The binder covers a surface of strands, a loop and a largely hydrophobic helix face on a DUF2442 domain-containing protein from Pseudomonadota. Such a surface offers nonpolar side chains to pack against, backbone groups to hydrogen-bond with, and scattered charges.

Target sequence: MKIVKKHRWRKATDINREYAFFELIDGETPIFDIGFTDEGVLEVSFNPNIDGMVIAWDQLLLMLNEGKSLAEGDR

Starting minibinder, 71 residues: GKSSLDILLEALEKGKGGIVKLEKPSPDKPNIRRMVVEIDEDTIIILEFKKSENGKLKLKNVYEAPKPKKN

This is the structural model for those sequences.
Amino acid sequence: MKIVKKHRWRKATDINREYAFFELIDGETPIFDIGFTDEGVLEVSFNPNIDGMVIAWDQLLLMLNEGKSLAEGDR
Amino acid sequence: GKSSLDILLEALEKGKGGIVKLEKPSPDKPNIRRMVVEIDEDTIIILEFKKSENGKLKLKNVYEAPKPKKN
């Protein structure tokens, strides 16, 4: 699996969750999502189909901070 | 308590740059994934993710460890 440098965010909902969450999509591949749990805690969840994926350290930091800002702004 | 996202961000901010790899699962622990962040010449941080019922990997444990020896 190789990482594409183009990414986008998708807002999603789940019947089992009170708050919407934000998925990071790299090309067509979902990588991780960030959102508040029902207890009000920001949680990050990675998609398991990215096993062995290599991410530049600064890219991961950037994307995680973007997702945090999106989730905090949407609450 | 700190959120799982904040724990991950703090671990990454201690890192020395380069690349981050999400390790492939071992055959005897198929629901565990590890992310390794190097923080200095002797020390790494290991972030352990566990596969939940919905199939997503959630952060469950974080600890410092010595870097493995190499020949």

All structures and binding outcomes here are computed, and none has been tested by experiment. Each variant mutates the current lead, the best binder so far, and is compared with it.

## Proline in a loop

Problem: What does G17P do in the loop before the binder's first strand?

Solution: It is predicted to be harmless, but is not kept. Glycine only grazes target W57, whereas the proline ring rests against it. The added contact brings no evident advantage.

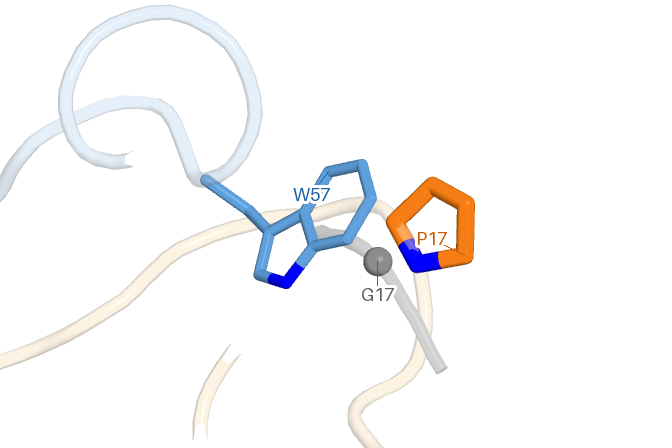
G17P beside target W57, with the old side chain in gray, the new one in orange and target residues in blue. In every panel, a dashed line is a polar contact in that particular model; the text follows the consensus of the predictions, so the two can differ.

## Lysine at position 18

Problem: How does G18K fare, one step along the loop?

Solution: Predicted binding is weaker. Glycine's backbone hydrogen bond to target W57 disappears, and lysine merely brushes target I55 and W57. Binder S3 and S4 also lose hydrogen bonds, despite new packing elsewhere. The loop may need a conformation that glycine adopts most easily.

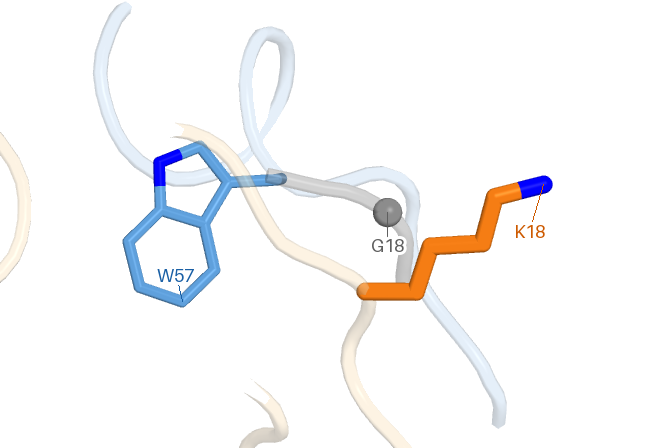
G18K with target W57.

## Glutamine and tyrosine

Problem: What follows from L5Q in the binder's helix, together with K24Y in a loop?

Solution: The pair is predicted to impair binding severely. L5 had nestled among target I34, L42, V44, L64 and K68, while K24 lay against target D51 and G52. The variant cannot be placed reliably on the target. Burying a polar amide in a greasy pocket is a plausible cause, though K24Y may contribute.

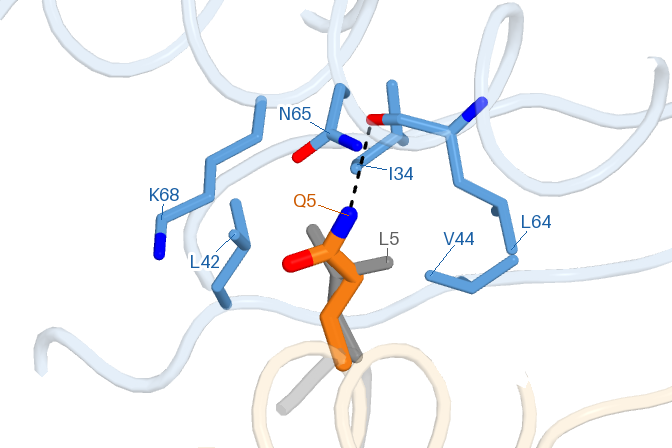
L5Q among target I34, L42, V44, L64, N65 and K68.

## Lysine in the second strand

Problem: M35K exchanges one long, flexible side chain for another. Does it matter?

Solution: The modelled interaction gets much weaker. Methionine packs against target F46 and L60, and with lysine no trustworthy arrangement of the complex emerges. A charge is probably too costly in this nonpolar setting.

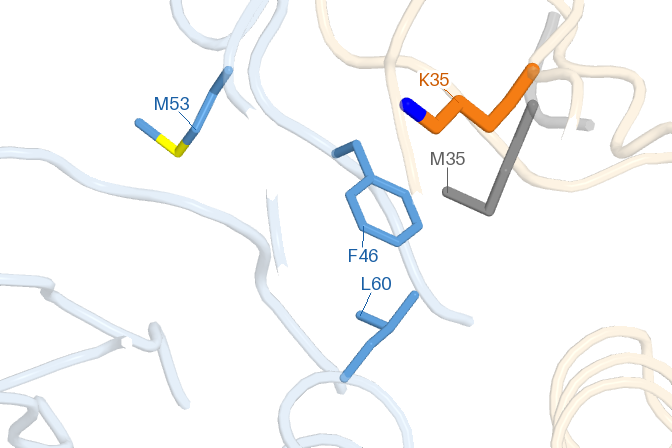
M35K with target F46, M53 and L60.

## A ring at position 18

Problem: How does the loop respond to the uncharged, aromatic G18F?

Solution: This mutation is predicted to be harmful. The backbone hydrogen bond to target W57 is lost, and phenylalanine hardly reaches that residue. Since lysine loses the same bond, the likely issue is giving up glycine, whatever the replacement's charge.

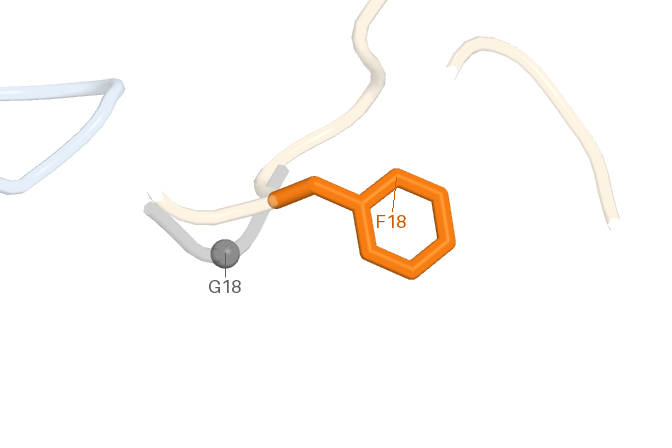
G18F, with no target residue near enough to draw.

## Glutamate and lysine

Problem: What happens with D6E in the helix and L59K in the fourth strand?

Solution: Predicted binding is far weaker. D6 had formed a salt bridge with target K68, and L59 had no lasting target contact. The variant's placement is too uncertain to read new contacts. Because glutamate preserves the charge, L59K may be disturbing the binder's own fold, but neither mutation is tested alone.

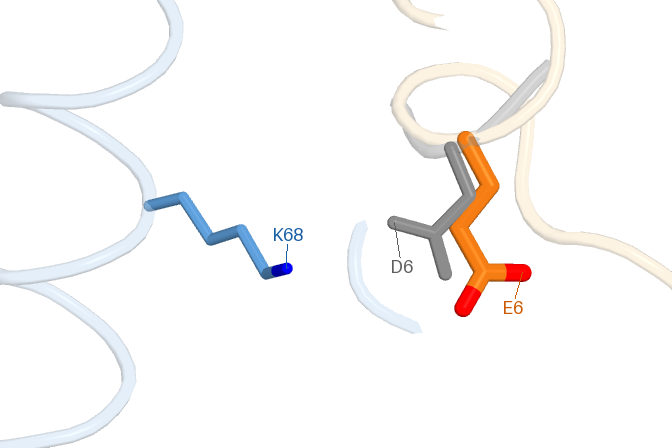
D6E beside target K68.

## Methionine in the first strand

Problem: Does the conservative mutation L22M change anything?

Solution: It is predicted to improve binding, and this variant becomes the current lead. Like leucine, methionine packs against target I50 and makes backbone hydrogen bonds with target G52 and M53. These unchanged contacts do not explain the gain, although an unbranched chain may settle more comfortably.

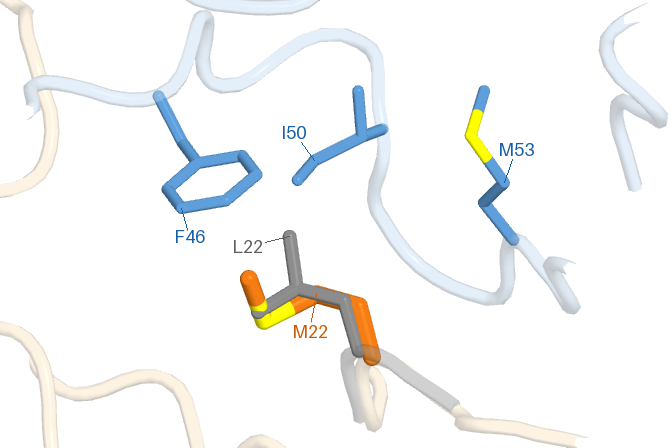
L22M with target F46, I50 and M53.

## Tyrosine before the helix

Problem: What does S3Y do in the binder's opening loop?

Solution: Predicted binding is essentially unchanged, so serine stays. Serine touches target L42 and hydrogen-bonds to its backbone, while tyrosine finds no steady partner. A new backbone bond between binder L5 and target L42 may compensate.

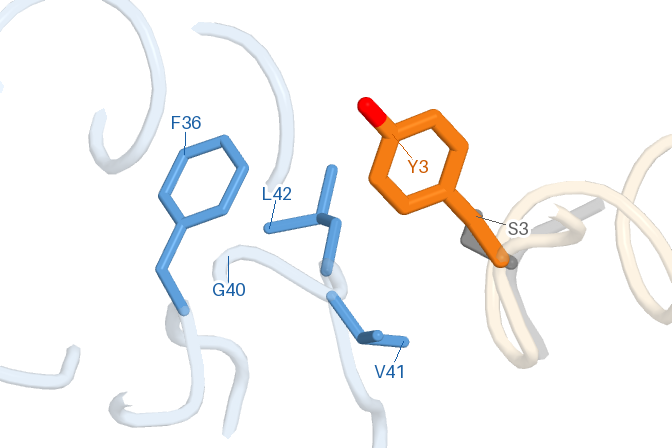
S3Y near target F36, G40, V41 and L42.

## Phenylalanine and isoleucine

Problem: How do M22F and M35I, in the first and second strands, fare together?

Solution: They are predicted to impair binding. F22 keeps methionine's contacts and adds target F46, M53 and I55 as packing partners. I35 still meets target F46 but loses target L60. The ring may crowd the site, or isoleucine may be too short. Either way, added contacts need not mean a better fit.

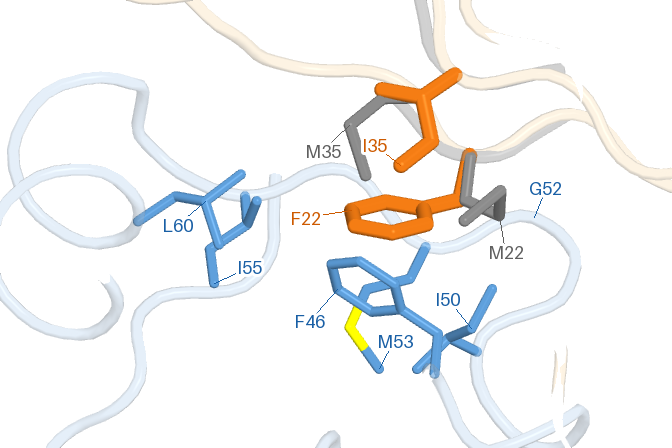
M22F and M35I with target F46, I50, G52, M53, I55 and L60.

## Exchanging acid and amide

Problem: What comes of D6N in the helix with N54D in a loop?

Solution: The modelled interaction gets stronger, and both mutations join the current lead. The salt bridge to target K68 becomes a hydrogen bond, while binder position 54 has no steady target contact before or after. Binder S4 and L5 gain backbone bonds to target L42, suggesting a better-seated helix, though neither mutation can be credited alone.

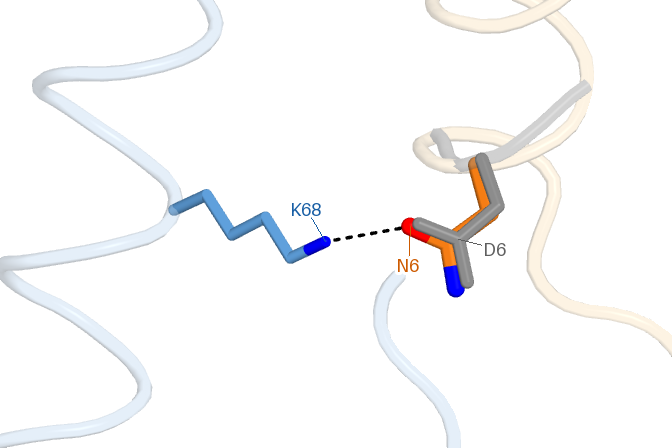
D6N beside target K68.

## Aspartate and methionine

Problem: What is the effect of the loop mutation G17D plus F49M in the third strand?

Solution: The combination is predicted to be harmful. Position 17 still skims target W57, and position 49 still meets target F46, but binder L5 loses its backbone bond to target L42. Losing aromatic packing or loop flexibility could be responsible.

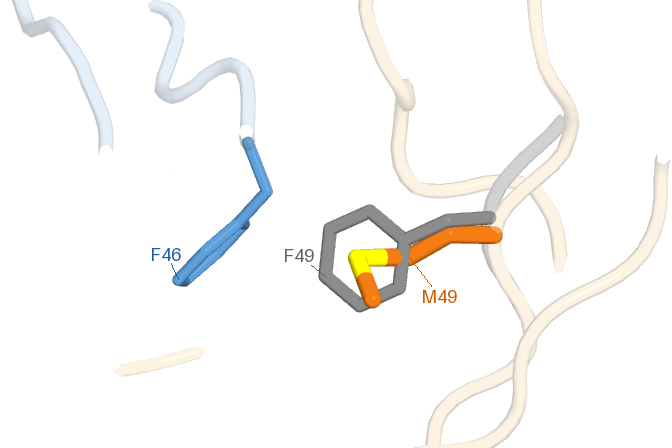
F49M beside target F46.

## Neighbors in the fourth strand

Problem: Do K56L and L57V shift the balance?

Solution: They are predicted to be harmless, with no gain to carry forward. Valine preserves leucine's backbone bond to target F46 and its packing with target F46 and P48. Position 56 still touches target S45 but loses its salt bridge to target D33, as does binder K58 with target E43. These ion pairs may contribute little, as is common when water competes for them.

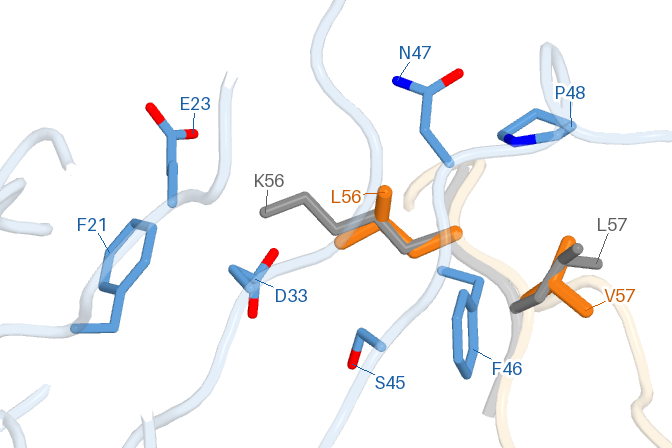
K56L and L57V with target residues including D33, S45, F46 and P48.

## Leucine at position 20

Problem: What does the slightly longer side chain of V20L do in the first strand?

Solution: The modelled interaction stays about the same, and valine remains. The backbone bond to target I55 and packing against target W57 persist, while contact with target L60 lapses. New contacts from binder I19 and K21 may offset that loss.

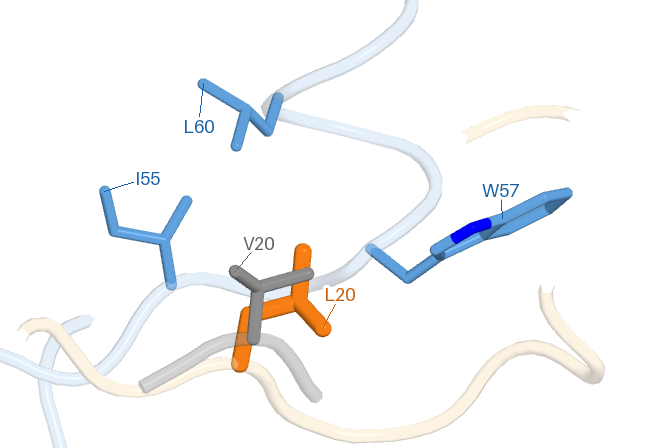
V20L with target I55, W57 and L60.

## Serine and lysine

Problem: How about G1S at the N-terminus, with I39K in the second strand?

Solution: The pair is predicted to be helpful and enters the current lead. Position 1 only grazes target V41 in either form, and position 39 never holds a target contact. Elsewhere, binder L8 gains packing with target V44, and binder K58 a hydrogen bond to target S45. The mutated residues' own contacts leave the gain unexplained.

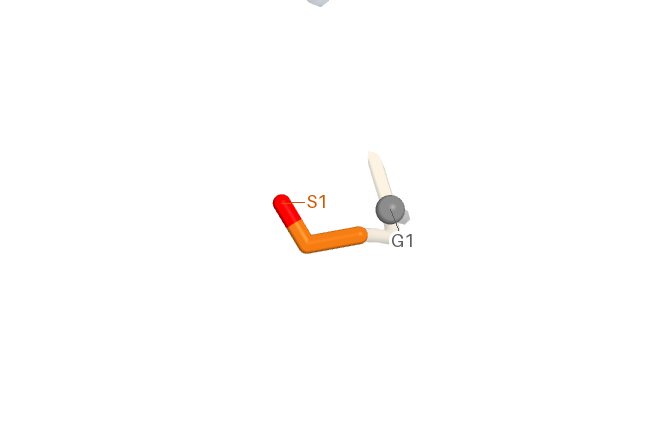
G1S, with no target residue close enough to show.

## Resizing helix side chains

Problem: What happens when L5F enlarges one helix residue and L9S shrinks another?

Solution: The modelled interaction gets weaker. Phenylalanine retains most of leucine's pocket but loses target V44. Serine gives up packing against target L64 and scarcely reaches target L61. Binder N6 also loses its bond to target K68. The helix probably fits less snugly, through either mutation or both.

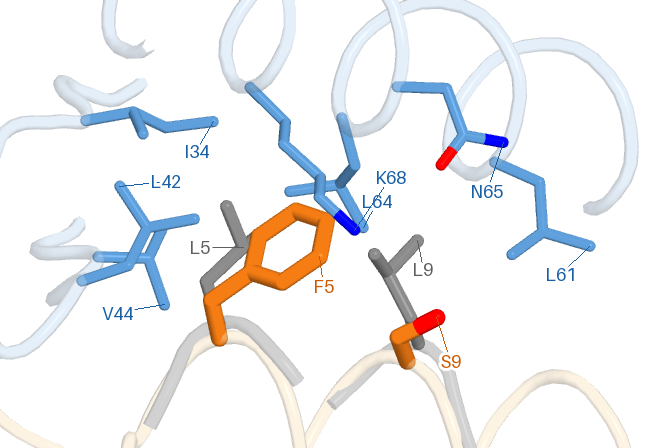
L5F and L9S with target I34, L42, V44, L61, L64, N65 and K68.

## Arginine or lysine

Problem: R33K keeps a positive charge in the second strand. Are the two residues interchangeable?

Solution: Predicted binding is weaker with lysine. It retains the salt bridge to target D51 and adds a hydrogen bond to the backbone of target P48. However, binder K24 and P25 lose their packing against the loop around target D51, and binder K56 comes close to the like-charged target R17. Arginine's longer reach and broader tip may hold this region in a better position.

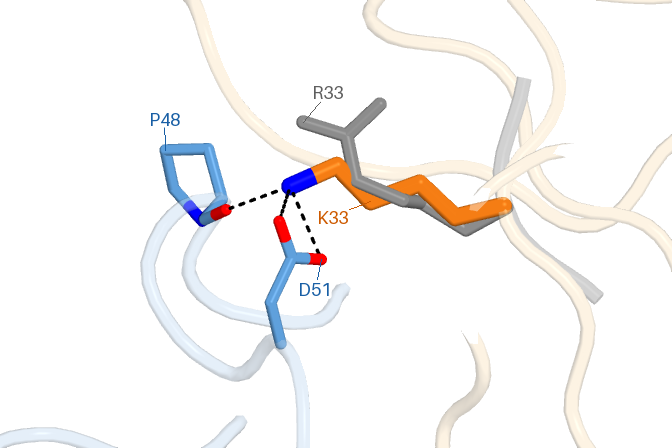
R33K with target P48 and D51.

## What the target wants

The best design carries G1S, D6N, L22M, I39K and N54D. Its predicted binding is far stronger than the starting design's, and its interface is modelled with confidence.

Final sequence: SKSSLNILLEALEKGKGGIVKMEKPSPDKPNIRRMVVEKDEDTIIILEFKKSEDGKLKLKNVYEAPKPKKN

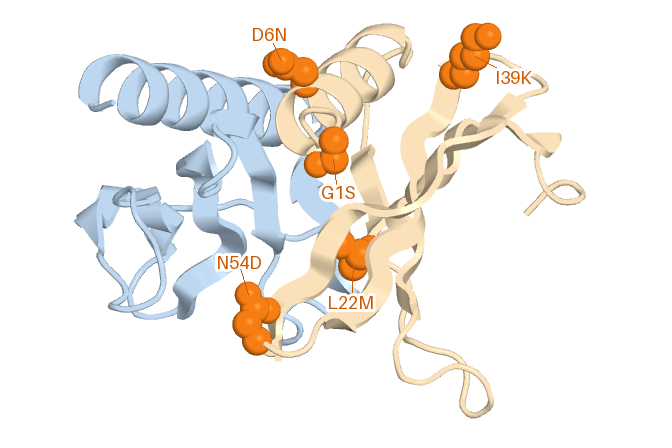
The final complex, with the target in pale blue, the binder in pale orange and side chains that differ from the start as orange spheres.

The predictions favor a hydrophobic center. Binder leucines L5, L8, L9 and L12 cover the target's helix face and adjoining strands, while binder M22, M35 and F49 surround target F46. Methionine is preferred to leucine at position 22, and lysine at 35 is strongly disfavored. Paired mutations also caution against polar residues at binder positions 5, 9 and 59, and rings at 5 and 22.

Around this center, the models favor backbone pairing: binder G18 with target W57, binder V20 with target I55, binder M22 with target G52 and M53, and binder L57 with target F46. Modest aliphatic swaps are tolerated at binder positions 20 and 57, but 18 is best left as glycine.

Among the polar contacts, the predictions favor arginine at binder position 33, facing target D51, whereas the salt bridges to target D33, E43 and K68 appear dispensable.